Client: What chemical problem does this site pose for a binder?

Consultant: It is a helical surface where leucine, methionine and phenylalanine lie among serine, lysine and arginine. Covering nonpolar groups is generally favorable, but polar groups need partners if they lose their water. The target is a ribosomal protein eL8/eL30/eS12/Gadd45 domain-containing protein from Oscillospiraceae.

Client: Here is the target sequence: MPVNKILSMLGLCRRAGRIQLGHDPVLESVRSGKARLVLLARDLSAHTAGGIQYAAQQMGIPVCVLSCTMEEMGAALGKYAGAAAVEDTGFANKLKTLCTDR

The starting binder is this nanobody: QLQLVESGGGLVQAGGSLRLSCTASGFLEDAGWFRQGPGKEREFVASIFVDDGSTYYADSVKGRFTISRDNAKNTLYLQMNSLKSEDTAVYYCATIGAVRTPSGVLKFKDYWGKGTRVTVSS

Modelled complex:
Amino acid sequence: MPVNKILSMLGLCRRAGRIQLGHDPVLESVRSGKARLVLLARDLSAHTAGGIQYAAQQMGIPVCVLSCTMEEMGAALGKYAGAAAVEDTGFANKLKTLCTDR
Amino acid sequence: QLQLVESGGGLVQAGGSLRLSCTASGFLEDAGWFRQGPGKEREFVASIFVDDGSTYYADSVKGRFTISRDNAKNTLYLQMNSLKSEDTAVYYCATIGAVRTPSGVLKFKDYWGKGTRVTVSS
Repeated sequence: MPVNKILSMLGLCRRAGRIQLGHDPVLESVRSGKARLVLLARDLSAHTAGGIQYAAQQMGIPVCVLSCTMEEMGAALGKYAGAAAVEDTGFANKLKTLCTDR
Repeated sequence: QLQLVESGGGLVQAGGSLRLSCTASGFLEDAGWFRQGPGKEREFVASIFVDDGSTYYADSVKGRFTISRDNAKNTLYLQMNSLKSEDTAVYYCATIGAVRTPSGVLKFKDYWGKGTRVTVSS
């Protein structure tokens, strides 16, 4: 998983408002059907991660658990966050490919 | 500090074509074009990734716009064909750069141009 490439792409997305960051905005994006992909930092608490994963499963939205920490994710995105929701199909499709890359 | 300068904007008739350029003061990593129309939020237009050259487009421009890059010139391009009045906007190029803090921590920083105005008249 090329996590630095994933975080670089997410940085490009955030300025267009195509990405939601943090627990509550991600859940809202998932539950409203706007989310196309959810990304979780590897050290997000099991309780928080489980809640987001359950909501995403109910909506048929894929989830990728990144190999980065919340600190690293926050440093790349300019906001401390353990969860992100990508609301753009083109970005989401590329990111899904990167998440499964060796 | 990386600097980005857009050029090539102007007034064009609907159905016409325009080519935007973004020249960087250094190597461009993964990069993209964004736009902000009158009274609208800034939106994604197109991106190109340095690792495999793959490109992505917003649905509203797919098939009409082409993003490309010239690494020797540190330049990003946007070829815009079949322009429509809804393409009227200020167009920005952007890239993400890694910055290492004095403590050695890797951080990512946005770099944006000041924009170039495109007006599509009917």

Consultant: All structures and binding outcomes here are computed, and none is an experimental measurement. Numbering runs sequentially along each chain, without an antibody scheme. Mutations are always in the binder, and each variant is compared with the template, the best design so far.

Client: Does Phe49Met make the nanobody bind better?

Consultant: No, it is predicted to bind worse. Phe49 rests against the target's Met9 and Lys94. The variant has no reliable pose, so it is only an inference that this template misses the ring's broad surface.

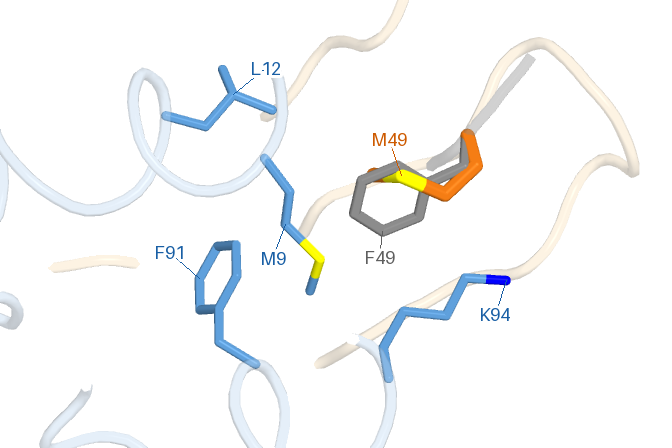
Phe49Met, laid onto the template's pose near target Met9 and Lys94, with the old side chain gray, the new one orange and target residues blue. Here and below, any dashes link polar atoms that lie close in one sampled model; a bond that most other predictions lack is treated as absent in the text.

Client: Does Tyr56Arg with Lys107Arg outperform the template?

Consultant: No, it is predicted to underperform by far. Tyr56 lies against the target's Gly90 and Lys94, while Lys107 has no lasting contact. The variant cannot be placed with confidence. A positive charge beside that target lysine may be unfavorable, but neither mutation is isolated.

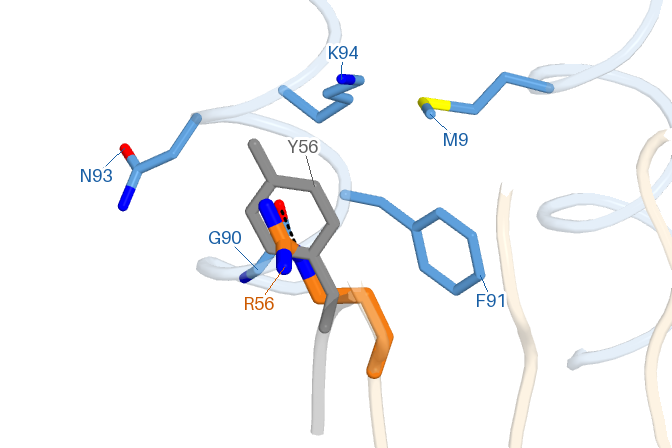
Tyr56Arg, with target Gly90, Phe91 and Lys94.

Client: What would you anticipate from Asp52Ile?

Consultant: A large decline in predicted binding. Asp52 forms a salt bridge with the target's Lys94, which isoleucine cannot do. With no dependable pose, it is unclear whether the loss of charge or the arrival of a branched, nonpolar group is responsible.

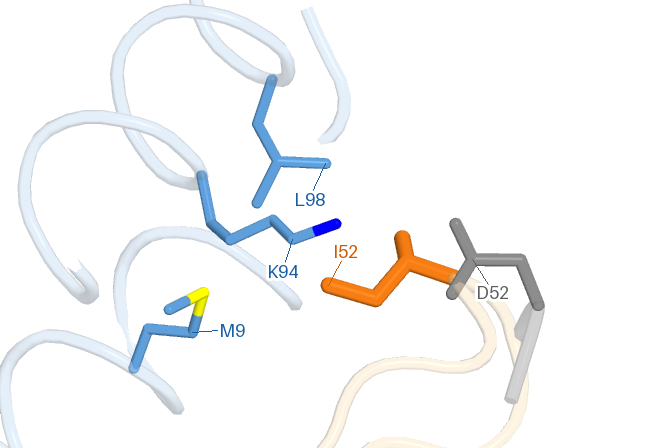
Asp52Ile, with target Met9, Lys94 and Leu98.

Client: How does Asp30Ile with Phe49Met fare?

Consultant: Far better in the predictions, and it becomes the template. Asp30 hydrogen-bonds to the target's Ser8, whereas Ile30 covers Ser8, Met9 and Leu12. Met49 keeps the contact with target Met9 and trades Lys94 for Lys5. The binder's Glu29 takes over the hydrogen bond and its Phe44 reaches target Leu12, though its Ile96 leaves target Ser8 and Gly11. Since Phe49Met alone is unfavorable, the gain points to Ile30, probably because hydrocarbon suits this nonpolar patch better than a carboxylate.

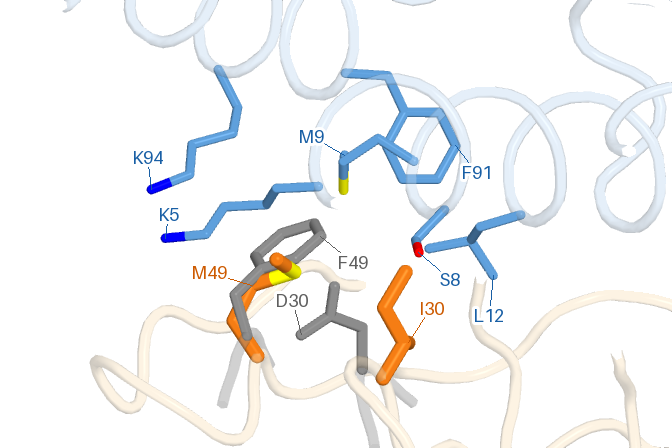
Asp30Ile and Phe49Met, with target Lys5, Ser8, Met9 and Leu12.

Client: How does Ala98Leu look?

Consultant: Poor; modelled binding deteriorates. Ala98 hydrogen-bonds through its backbone to the target's Ser8. Leucine instead touches target Asn4, Leu7 and Ala76, but other contacts go, including a salt bridge from binder Arg100 to target Glu72. The extra bulk may displace its neighbors.

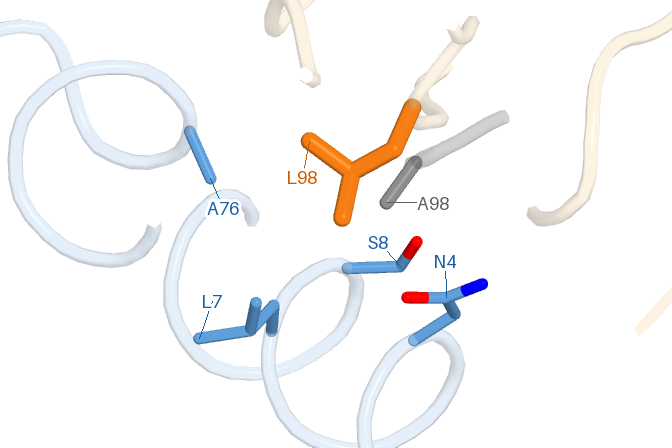
Ala98Leu, with target Asn4, Leu7, Ser8 and Ala76.

Client: Does Gly97Leu improve binding?

Consultant: No, predicted binding falls. Gly97 only grazes the target's Ser8, and leucine finds no stable contact. The binder's Ile96 and Phe108 gain some packing, but its Glu29 loses target Ser8 and its Phe44 loses target Leu12. The loop may have to shift to fit a side chain here.

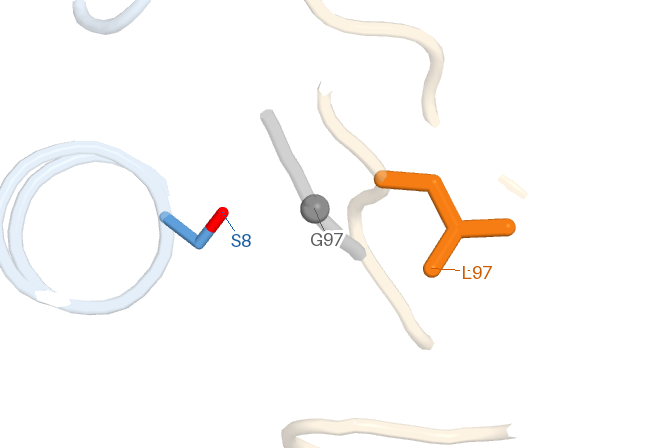
Gly97Leu, with target Ser8.

Client: Is it fair to say Asp51Arg beats the template?

Consultant: No, it is computed to fall far behind. Asp51 forms a salt bridge with the target's Lys5. Arginine makes no lasting contact, and binder Glu29 loses its hydrogen bond to target Ser8. Reversing the charge plausibly turns attraction into repulsion.

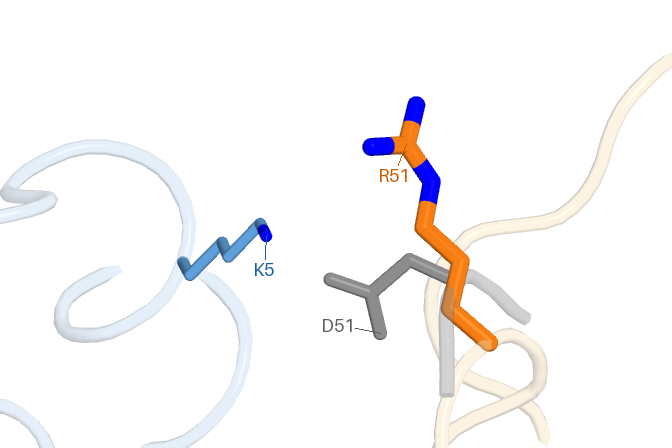
Asp51Arg, with target Lys5.

Client: What should I expect from Ile96Glu?

Consultant: A steep predicted decline. Ile96 sits against the target's Leu12. Glutamate keeps that contact, touches target Gly11, hydrogen-bonds to the Leu12 backbone and pairs with target Arg15. These gains may not repay the cost of stripping water from a carboxylate. Other contacts also disappear, including binder Ala98's hydrogen bond to target Ser8.

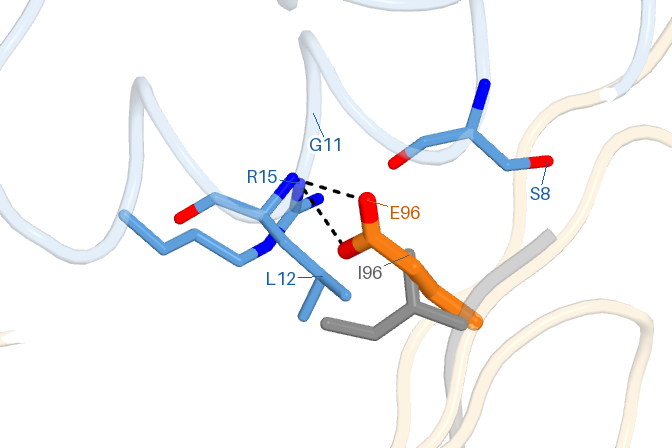
Ile96Glu, with target Gly11, Leu12 and Arg15.

Client: Briefly, how does Ser47Val with Leu106Asn compare?

Consultant: It fares far worse in the predictions. Val47 presses on the target's Leu12, which serine only brushes. Leu106 lies against target Leu7 and Glu72, while asparagine instead hydrogen-bonds to target Asn4. The binder's Phe34 loses target Arg15, and its Phe44 loses target Leu12 and Ala16. Crowding by valine or the loss of leucine's packing could each contribute.

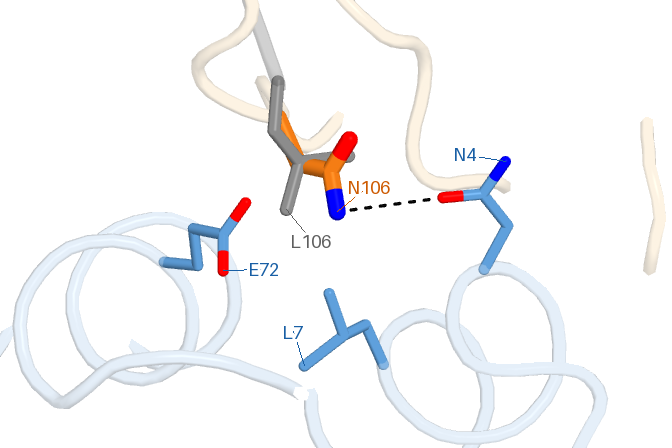
Leu106Asn, with target Asn4, Leu7 and Glu72.

Client: How does Ile30Asn with Ile96Gln look?

Consultant: Very poor; predicted binding drops sharply. Both isoleucines touch the target's Leu12, and Ile30 also covers its Ser8 and Met9. No trustworthy pose emerges. Polar amides probably suit this patch badly, though their separate effects are unknown.

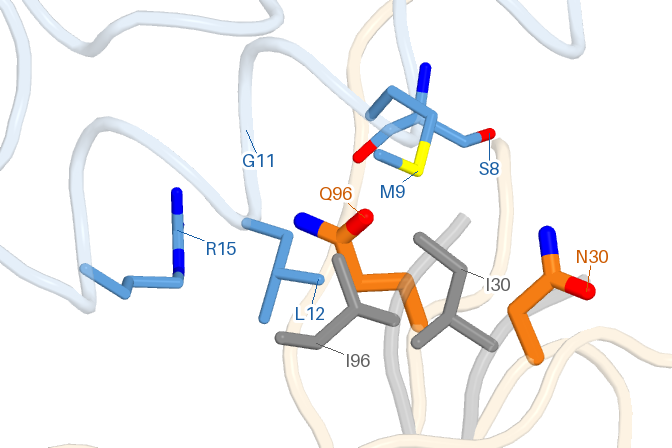
Ile30Asn and Ile96Gln, laid onto the template's pose near target Ser8, Met9 and Leu12.

Client: Does Ile30Met bind better?

Consultant: No, it is predicted to bind far worse. Methionine touches the same target residues, Ser8, Met9 and Leu12, so those contacts do not explain the drop. Binder Glu29 does lose its hold on Ser8, suggesting that isoleucine's compact, branched shape helps position its neighbor.

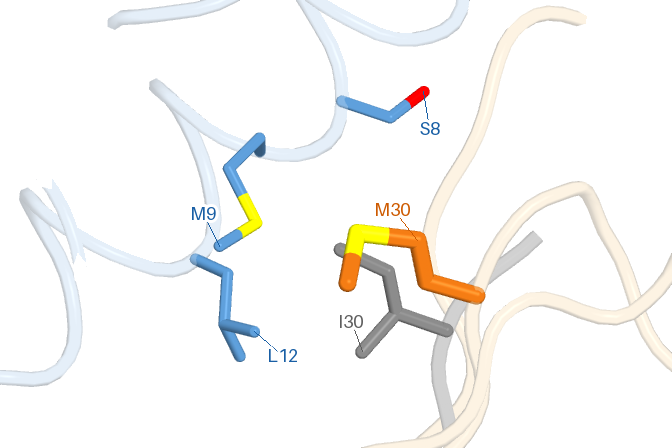
Ile30Met, with target Ser8, Met9 and Leu12.

Client: Does Phe108Ile outperform the template?

Consultant: Yes, it is predicted to, and Ile108 is carried forward. Phe108 lies across the target's Gly11, Arg15, Ala75 and Ala76. Isoleucine meets target Leu7, Ser8 and Ala76, and its backbone hydrogen-bonds to that of Ala76. The smaller side chain may let the main chains approach, outweighing the contacts lost from binder Arg100 to target Glu72 and binder Leu106 to target Leu7.

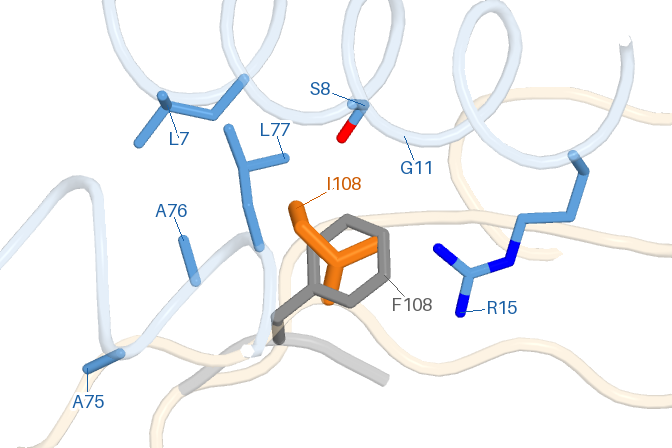
Phe108Ile, with target Leu7, Ser8, Arg15 and Ala76.

Client: What would you anticipate from Glu29Pro with Gly97Thr?

Consultant: A large decline in computed binding. Proline gives up Glu29's hydrogen bond and packing with the target's Ser8, while Thr97, like glycine, hardly reaches that serine. The lost bond or altered loop shapes could be responsible, and the two mutations cannot be separated.

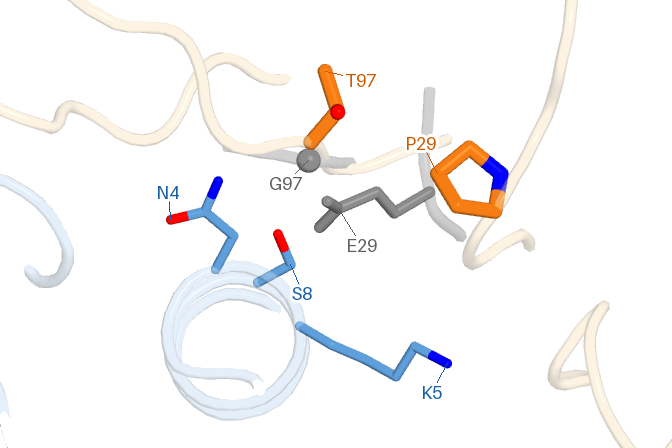
Glu29Pro and Gly97Thr, with target Asn4, Lys5 and Ser8.

Client: How does Tyr56Leu fare?

Consultant: Better in the predictions, so Leu56 joins the template. It keeps tyrosine's contacts with the target's Gly90, Phe91 and Lys94 and adds Met9, although binder Asp110 loses packing against target Arg15. A branched aliphatic group seems to fit this largely nonpolar surface better than a flat phenol.

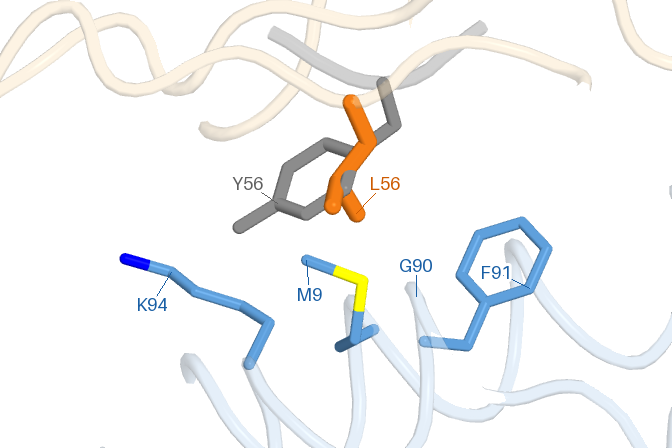
Tyr56Leu, with target Met9, Gly90, Phe91 and Lys94.

Client: How does Asp52Ser look?

Consultant: Unremarkable, with predicted binding about unchanged. The salt bridge to the target's Lys94 goes, serine makes no steady contact, and binder Leu56 slips off target Met9. The bridge appears dispensable in this template. That suggests Asp52Ile suffers from bulk or nonpolarity, although its template differs.

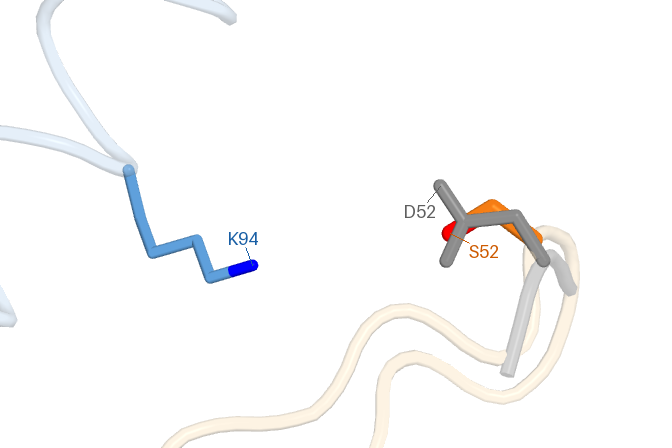
Asp52Ser, with target Lys94.

Client: Does Ser54Glu strengthen binding?

Consultant: No, modelled binding stays about the same. A hydrogen bond to the target's Lys94 becomes a salt bridge, and binder Leu56 again loses target Met9. That lysine already pairs with binder Asp52, so a second acid may add little.

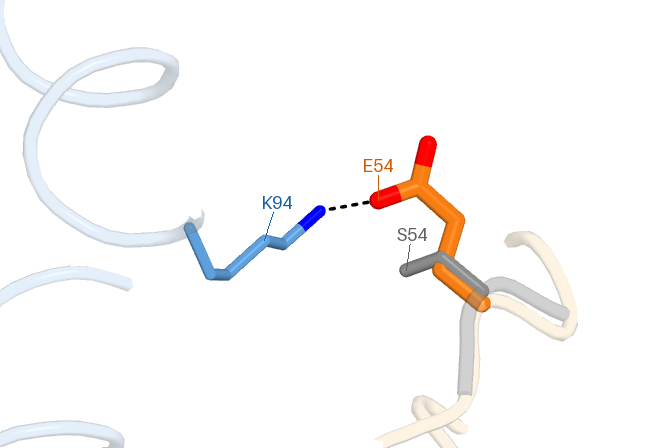
Ser54Glu, with target Lys94.

Client: Would you say Leu106Phe beats the template?

Consultant: No, predicted performance is on par. Both residues touch the target's Asn4 and share a backbone hydrogen bond with its Ala76. The ring finds no new partner, which may be why it changes so little.

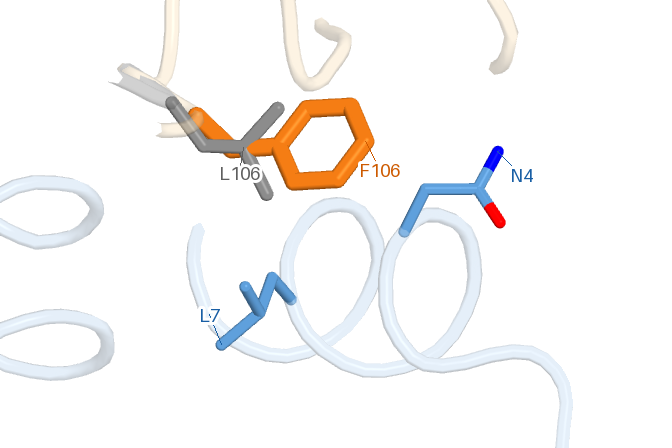
Leu106Phe, with target Asn4 and Leu7.

Client: What do you expect from Met49Phe with Leu56Tyr?

Consultant: A predicted decline. Position 49 exchanges the target's Lys5 for its Met9 and Lys94, while Tyr56 keeps only target Lys94, losing Met9, Gly90 and Phe91. This agrees with the earlier preference for Leu56, but does not establish whether Met49 helps.

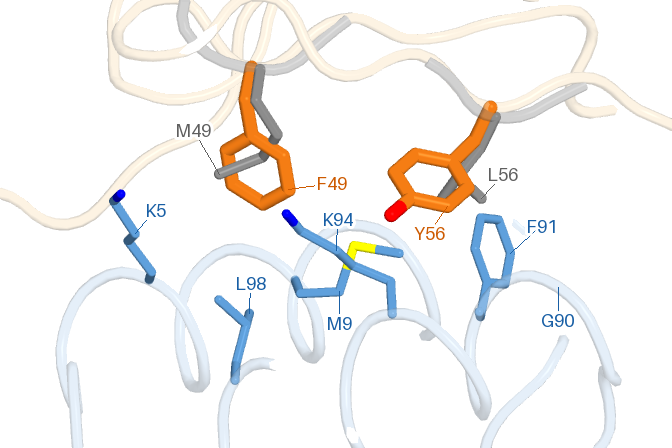
Met49Phe and Leu56Tyr, with target Lys5, Met9, Phe91 and Lys94.

Client: Which design comes out best overall?

Consultant: The one carrying Asp30Ile, Phe49Met, Tyr56Leu and Phe108Ile. It is predicted to bind far better than the start, with a confidently modelled interface.

Its sequence is: QLQLVESGGGLVQAGGSLRLSCTASGFLEIAGWFRQGPGKEREFVASIMVDDGSTLYADSVKGRFTISRDNAKNTLYLQMNSLKSEDTAVYYCATIGAVRTPSGVLKIKDYWGKGTRVTVSS

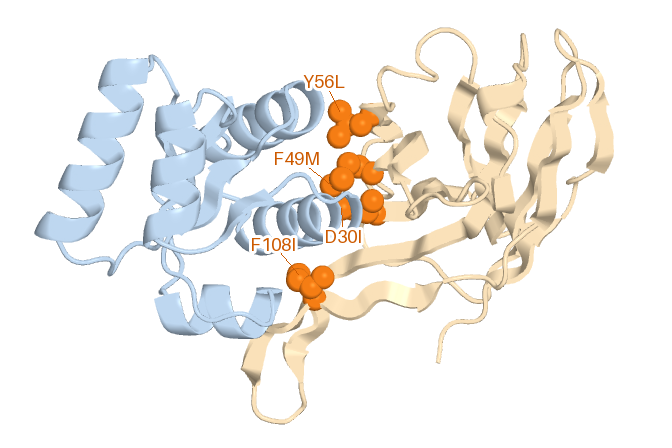
The whole final complex, with the target pale blue, the binder pale orange and side chains that differ from the start as orange spheres.

Client: So what does this target want from a binder?

Consultant: The predictions favor a nonpolar cover over the target's Met9, Leu12 and Phe91, supplied by binder Ile30, Phe34, Phe44, Leu56 and Ile96. Shape matters too: isoleucine is preferred to methionine at binder position 30, leucine to tyrosine at 56, and isoleucine to phenylalanine at 108, beside target Leu7 and Ala76.

Around that core, the favored design pairs binder Glu29 with target Ser8, binder Asp51 with target Lys5, and binder Asp110 with target Arg15. There is latitude in the binder for aspartate or serine at 52, serine or glutamate at 54, and leucine or phenylalanine at 106. The predictions favor keeping 97 and 98 small, and avoiding polar or charged groups at 30 and 96, isoleucine at 52, and arginine facing the target's lysines.